Side-chain swaps in a minibinder against a pomegranate bZIP protein

The target was the BZIP domain-containing protein of Punica granatum.

Target sequence: MESLNGVVAVEGTTNQTIPLPPLMNGLNQIVIPNQQGIAAFMENRSNPASHHQPSQGTLPPTGNGANKKQVRAIANKEYLRNYRLKKITVTMQMEAELKALQDEIAAITPRIKNIDHQNGQLKVENDSVKEKISSYMTELVTREAKYEELRQERDVLKQIYDEIHGPPEQQESTMKNLADPKMMFLLDQDIF

Starting binder sequence: MSSKMSKKSKKVEKETKSLAKIVGKLLLKMAKNYYKKYAPNGMTKEQMKIFKVLVFLGKRLLKV

The two are predicted to dock like this:
């Protein structure tokens, strides 16, 4: 009984199904961008600056113009590098979390197996106790029937004894009553 | 519970067997006196039946 503390199940005739940890719900709560979100992300990345960078980069030949295009190009490249770095970081975090969850499942698996074994043993013990109870109830019914049979015979014998010790007219009536086949049948039980 | 029923049943069994021996002896004694009373004058079929039943029941109760 105490060894069931690692199992959240209710004791007694507790359901054999052990509630699984909410790992399945946790996996569903991890929002991995779907294929369309990844594709939309890739589309934006393939064209991130084209809508806001009509000038190509070339180029103003003057120092100020060249500096403006060069600053935009650097900003765009930095934006893409940061975006890729963030995506890699999220991917590595998801992989680490997946590994941790897989390790937790592996640690839980032998506990489930042990509990299933204990439940099997308890079921065998419960069935054995039920069989013993059924056997005792059958014996009690048999003993009660025997007891009532013995009581009836005792009462009949006591009545005969009292009639024999009564007045002489009663004795004659008793002898005639004992000759009645019904009385002989009552005293002919297999108790004596 | 089982122990109480077993003691109660054994007590009744003992009383019943004791009564059977007592009544069995009394029935044989009655049969003897009945034969002694009616045999000199010739017993009727009904009287012989009563005598035979008393002997039978008496013997049966004593063999328990």
């Amino acid at each position: 009984m105490e060894s069931l503390n690692g199992v959240v199940a209710v004791e007694g005739t507790t359901n054999q199904t052990i509630p699984l940890p909410p790992l399945m719900n946790g996996l569903n709560q991890i929002v991995i961008p779907n294929q369309q979100g990844i594709a939309a992300f890739m589309e934006n990345r393939s064209n991130p600056a084209s809508h806001h960078q009509p000038s190509q980069g070339t180029l103003p030949p003057t120092g100020n113009g060249a500096n403006k295009k060069q600053v935009r190009a650097i900003a765009n490249k930095e934006y893409l590098r940061n975006y890729r770095l963030k995506k890699i970081t999220v991917t590595m975090q998801m992989e680490a979390e997946l590994k941790a969850l897989q390790d937790e499942i592996a640690a839980i698996t032998p506990r489930i197996k042990n509990i299933d074994h204990q439940n099997g043993q308890l079921k065998v013990e419960n069935d054995s106790v039920k069989e013993k109870i059924s056997s005792y109830m059958t014996e009690l019914v048999t003993r009660e029937a025997k007891y009532e049979e013995l009581r009836q015979e005792r009462d009949v014998l006591k009545q005969i004894y009292d009639e024999i010790h009564g007045p002489p007219e009663q004795q004659e009536s008793t002898m005639k009553n004992l000759a009645d086949p019904k009385m002989m049948f009552l005293l002919d039980q297999d108790i004596f | 519970m089982s122990s109480k029923m077993s003691k109660k049943s054994k007590k009744v069994e003992k009383e019943t067997k004791s009564l059977a021996k007592i009544v069995g002896k009394l029935l044989l004694k009655m049969a003897k006196n009945y034969y002694k009373k009616y045999a000199p004058n010739g017993m009727t079929k009904e009287q012989m039946k009563i005598f035979k039943v008393l002997v039978f029941l008496g013997k049966r109760l004593l063999k328990v």

Every structure and binding outcome described here was predicted by computation, not measured.

1. The first trial made the swap L61M in the starting design, which served as the reference until a variant improved on it. Leu61, in the binder's second helix, rested against target Leu157. The swap was predicted to be severely damaging. No reliable complex emerged, so Met61's contacts were unknown; a flexible methionine may have fitted less snugly than branched leucine.

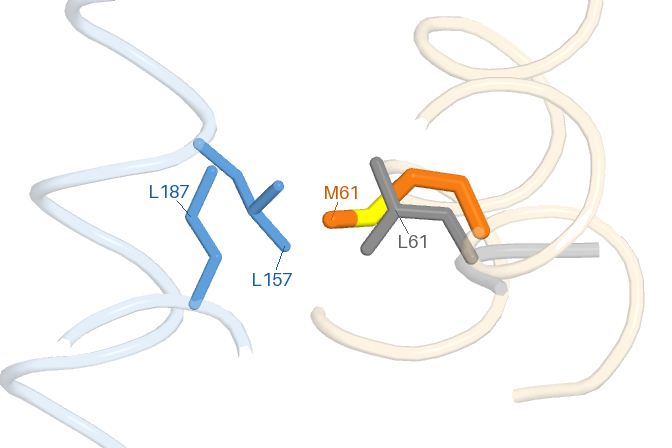
L61M beside target Leu157 and Leu187, with the old side chain gray, the new one orange and target residues blue. Throughout, dashed lines are the polar contacts of just the one model drawn; a bond that most other predictions lack is treated as absent in the text.

2. F56L replaced an aromatic ring on the binder's second helix that lay against target Met184. Predicted affinity was essentially unchanged, and the reference stayed. Leu56 only grazed Met184, suggesting that the ring's fuller contact had contributed little.

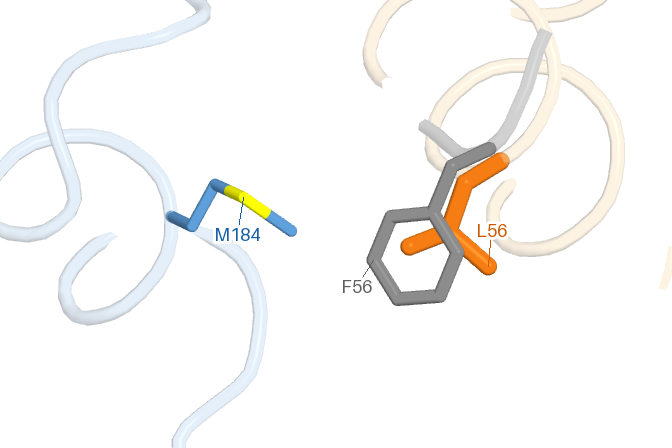
F56L beside target Met184.

3. I50V removed one carbon from Ile50, a second-helix binder residue touching target Met175. Predicted affinity decreased, and the swap was dropped. The variant could not be placed on the target with confidence, although isoleucine's extra nonpolar reach may have mattered.

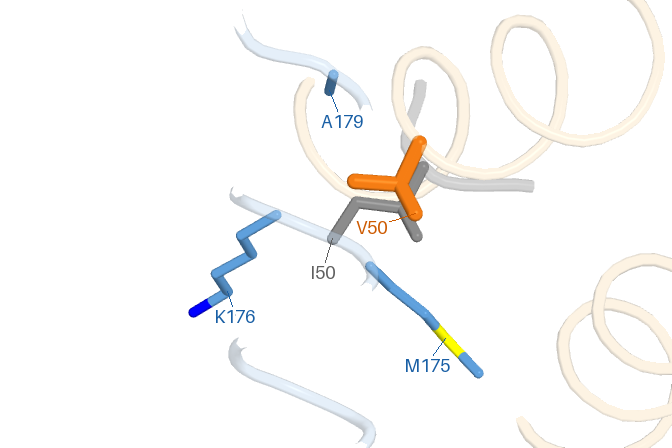
I50V with target Met175, Lys176 and Ala179.

4. V53A trimmed binder Val53, one turn further along, which contacted target Ala179 and Met184. This was predicted to be advantageous, and the variant became the reference. Ala53 kept only the Ala179 contact, while binder Ile50 gained one with target Lys176. The smaller side chain may have let the helices settle together, and alanine also favors helix formation more than valine does.

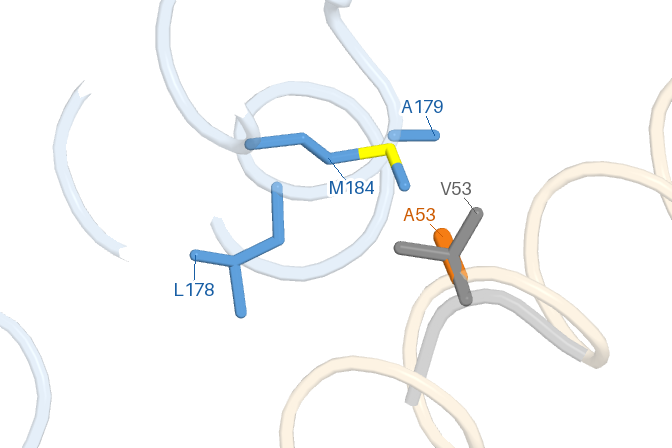
V53A with target Leu178, Ala179 and Met184.

5. M5W put a bulky ring in the binder's N-terminal loop, where Met5 brushed target Arg143. The swap was predicted to be tolerated, without benefit, and was not kept. Trp5 only skimmed target Glu144, and binder Glu15 added packing against target Arg154. The ring probably remained too exposed to contribute.

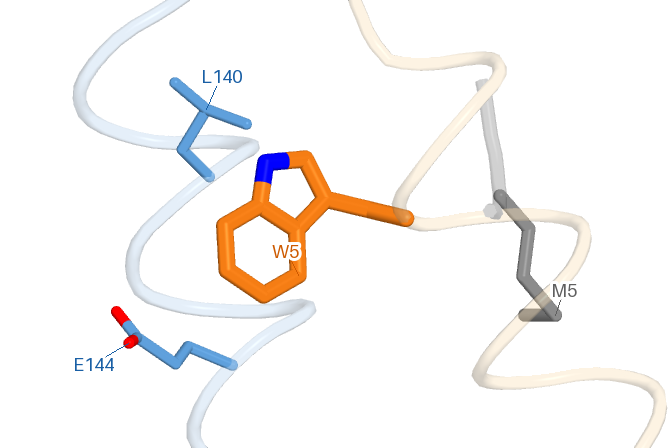
M5W with target Leu140 and Glu144, the old binder superimposed on the new pose.

6. E15Q removed the charge from Glu15, in the binder's first helix, which formed a salt bridge with target Arg154. Predicted affinity held steady, so the reference stood. Gln15 hydrogen-bonded to the same arginine, and binder Met1 picked up target Leu140. A neutral polar partner apparently served about as well as a charged one.

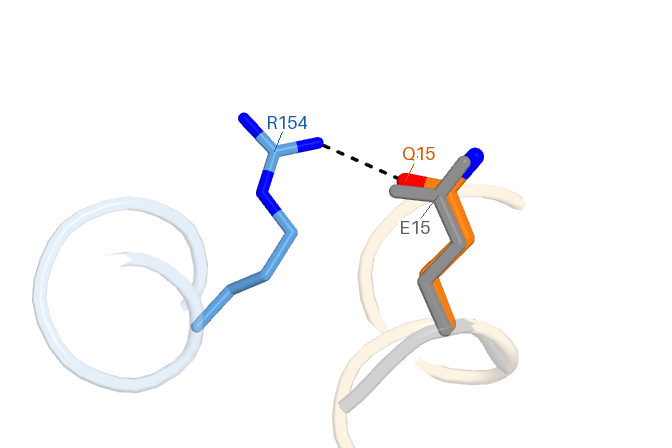
E15Q beside target Arg154.

7. T16I exchanged a small polar residue for a hydrophobic one on the binder's first helix, where Thr16 lay against target Glu153 and Arg154. It was predicted to boost binding and was carried forward. Ile16 contacted target Leu150 and Arg154, plausibly suiting the leucine and the arginine's hydrocarbon stem better than a hydroxyl had. Binder Val12 and Glu15 also gained packing against Arg154, and binder Lys8 formed a salt bridge with target Glu144. Binder Val23 and Val64 lost touch with target Leu157 and Ile191, respectively.

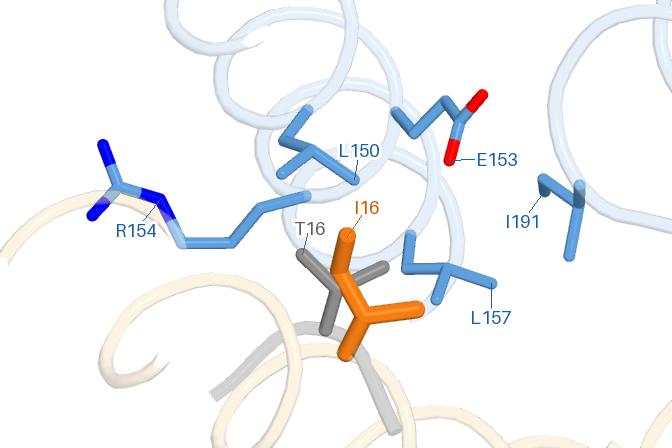
T16I with target Leu150, Glu153, Arg154, Leu157 and Ile191.

8. This trial combined S9D, L19M, M30F and L57M. On the binder's first helix, Ser9 lightly touched target Arg143, Tyr147 and Leu150, Leu19 met target Leu157 and Lys158, and Met30 met target Ile164 and Met175. On the second, Leu57 contacted target Leu178, Met184, Leu187 and Phe192. Predicted affinity decreased sharply, and the set was discarded. No dependable arrangement of the complex was found. Reshaping three hydrophobic contact positions at once may have spoiled the fit, but no single swap could be blamed.

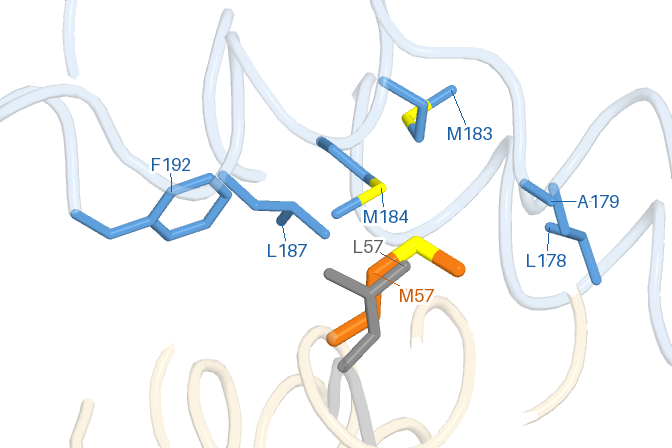
L57M with target Leu178, Ala179, Met183, Met184, Leu187 and Phe192.

9. This trial combined E15D, V23I, L27I and F56L. On the binder's first helix, Glu15 paired with target Arg154, Val23 touched target Ile160 and Tyr161, and Leu27 touched target Ile164. On the second, Phe56 met target Met184. Predicted affinity increased, and all four swaps entered the reference. Asp15 kept the salt bridge and Leu56 the Met184 contact, while Ile23 added target Leu157 and Ile27 switched to target Leu178. Binder Ile16 also reached Leu157, and binder Met30 and Leu54 reached Leu178. Binder Leu19, Leu57 and Leu61 lost target Lys158, Leu187 and Leu157, respectively. Repacking around Leu157 and Leu178 may have produced the gain, but the credit belonged to the set; only F56L had been tried alone, with little effect on the starting design.

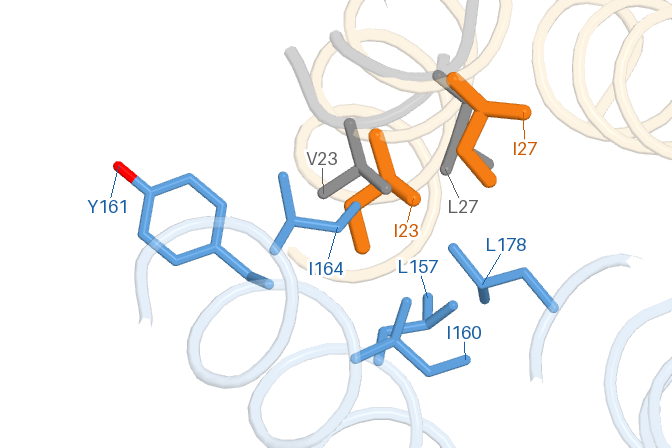
V23I and L27I with target Leu157, Ile160, Tyr161, Ile164 and Leu178.

10. S6E introduced a negative charge into the binder's N-terminal loop at Ser6, which had no consistent target partner. It was predicted to be neutral and was not adopted. Glu6 formed a salt bridge with target Arg143, which also gained hydrogen bonds with binder Ser2 and packing from binder Met5. However, binder Lys4 lost its backbone hydrogen bond to that arginine, and binder Lys8 its salt bridge to target Glu144. The gains and losses may have cancelled.

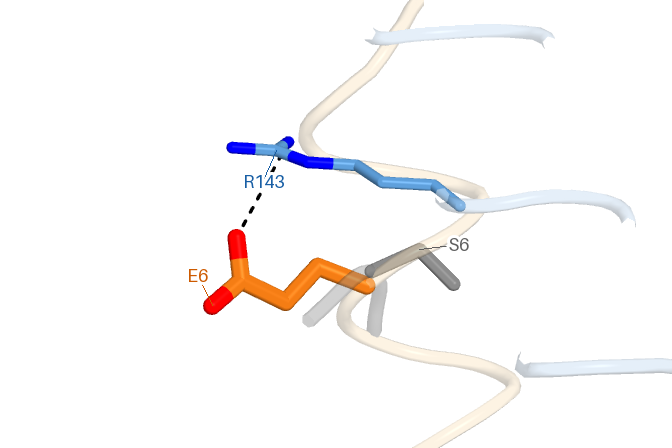
S6E beside target Arg143.

11. L54F enlarged Leu54, on the binder's second helix, which sat against target Met175, Leu178 and Ala179. The swap was predicted to diminish binding, and leucine stayed. Phe54 kept the first two contacts but lost Ala179. Binder Ile27 and Met30 came off Leu178, and binder Ile23 off target Ile160. Meanwhile, binder Met30 reached target Gln171, and binder Tyr34 and Tyr38 engaged target Glu172. The ring seemed to trade hydrophobic packing for less useful contacts with polar residues.

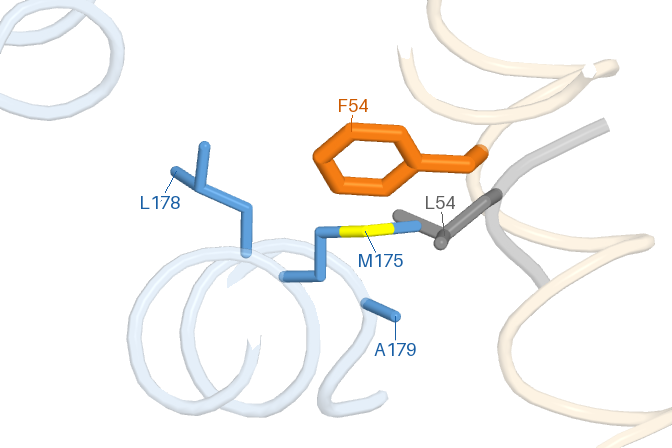
L54F with target Met175, Leu178 and Ala179.

12. Y38L removed the ring and hydroxyl of Tyr38, a first-helix binder residue in marginal contact with target Glu172. It was predicted to be highly damaging and was rejected. The binder had no trustworthy placement, and so faint an original contact did not explain the result. The tyrosine may instead have supported the binder's own fold.

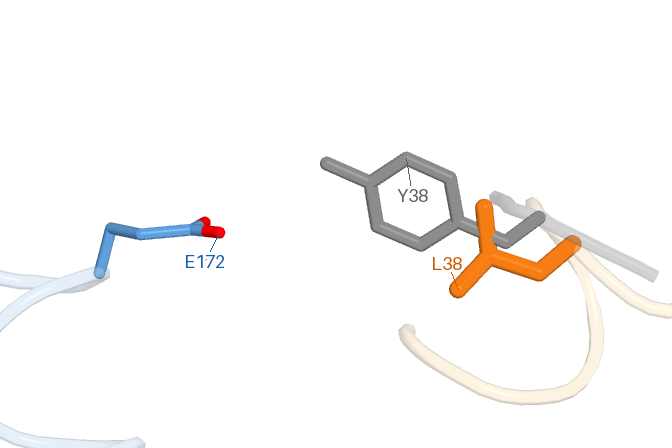
Y38L with target Glu172, the variant superimposed on the earlier design's pose.

13. L57Y placed a phenol ring on the binder's second helix, where Leu57 nestled among target Leu178, Met184 and Phe192. Predicted affinity decreased, leaving the reference unchanged. Tyr57 kept Leu178 and Met184, added target Ala179 and hydrogen-bonded to the backbone of target Asp180, but lost Phe192. Binder Met30 and Leu54 also lost Leu178 and Ala179, respectively. The hydrogen bond apparently did not repay the disturbed packing.

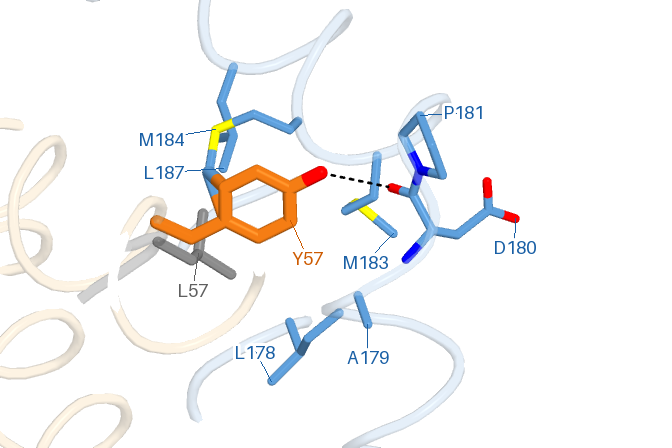
L57Y with target Leu178, Ala179, Asp180, Pro181, Met183, Met184 and Leu187.

14. This trial combined M5V in the binder's N-terminal loop with S9Q, V12L and I22A in its first helix. Met5 and Ser9 had only glancing contacts around target Leu150, Val12 lay against target Tyr147, Leu150, Arg151 and Arg154, and Ile22 against target Tyr161. The set was predicted to diminish binding greatly and was dropped. Val5 now contacted target Arg143, Gln9 met Leu150, and Leu12 kept valine's partners, but Ala22 scarcely reached Tyr161. The binder shifted, losing its Lys4 hydrogen bond, Lys8 salt bridge and Asp15 packing. Reduced coverage of Tyr161 or added bulk near Leu150 could have been responsible, but the trial did not separate them.

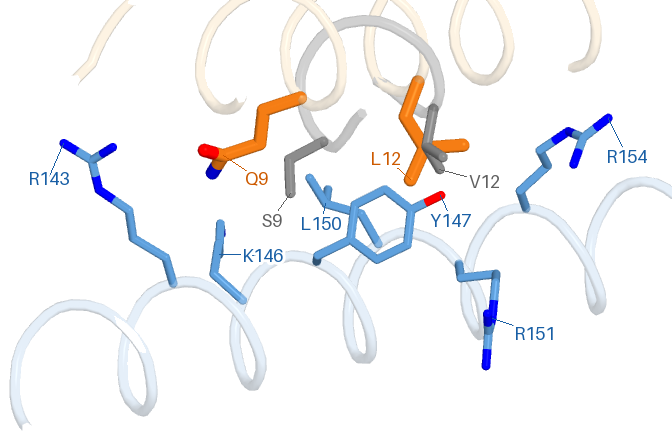
V12L and S9Q with target Arg143, Lys146, Tyr147, Leu150, Arg151 and Arg154.

15. M30P put proline into the binder's first helix, where Met30 spanned target Ile164, Met175 and Leu178. Predicted affinity decreased steeply, and methionine was retained. Pro30 touched only Met175. Binder Ile27 moved from Leu178 to Ile164, while binder Val12 and Tyr34 lost target Arg151 and Met175, respectively. Proline is short and lacks a backbone amide hydrogen, so it probably both left a gap and distorted the helix.

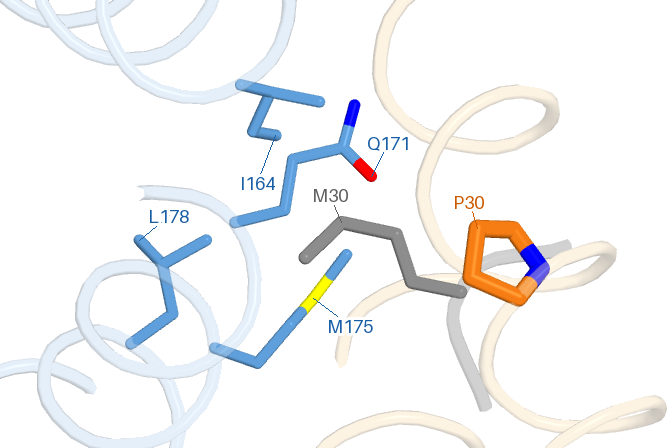
M30P with target Ile164, Gln171, Met175 and Leu178.

The best design was the reference from trial 9, carrying E15D, T16I, V23I, L27I, V53A and F56L. Its interface was modelled with confidence, and its predicted binding was far better than the starting design's.

Final binder sequence: MSSKMSKKSKKVEKDIKSLAKIIGKLILKMAKNYYKKYAPNGMTKEQMKIFKALVLLGKRLLKV

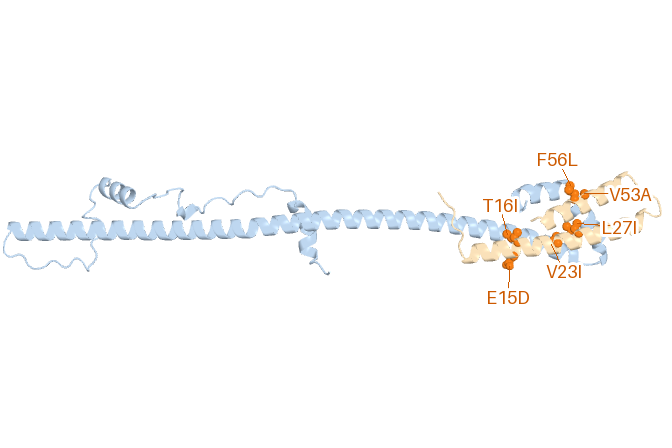
The final complex, with the target pale blue, the binder pale orange and side chains that differ from the start as orange spheres.

Overall, the predictions favored a long, largely aliphatic face across two helices. On the binder's first helix, Val12 and Ile16 covered target Leu150 and Arg154, Leu19 and Ile23 met target Leu157, and Ile22 and Leu26 met target Tyr161. Binder Ile27, Met30, Leu54 and Leu57 gathered around target Leu178. Near target Ala179, isoleucine was preferred to valine at binder position 50, and alanine to valine at 53. Binder Leu61 and Val64 covered target Phe192.

Binder Lys8, Asp15 and Arg60 supplied salt bridges to target Glu144, Arg154 and Asp188, though glutamine also served at position 15. Position 56 accepted leucine or phenylalanine, and extra bulk or charge in the N-terminal loop brought no predicted gain. The predictions disfavored the aromatic swaps at binder positions 54 and 57, methionine at 61, proline at 30, and leucine in place of Tyr38, however little that tyrosine touched the target.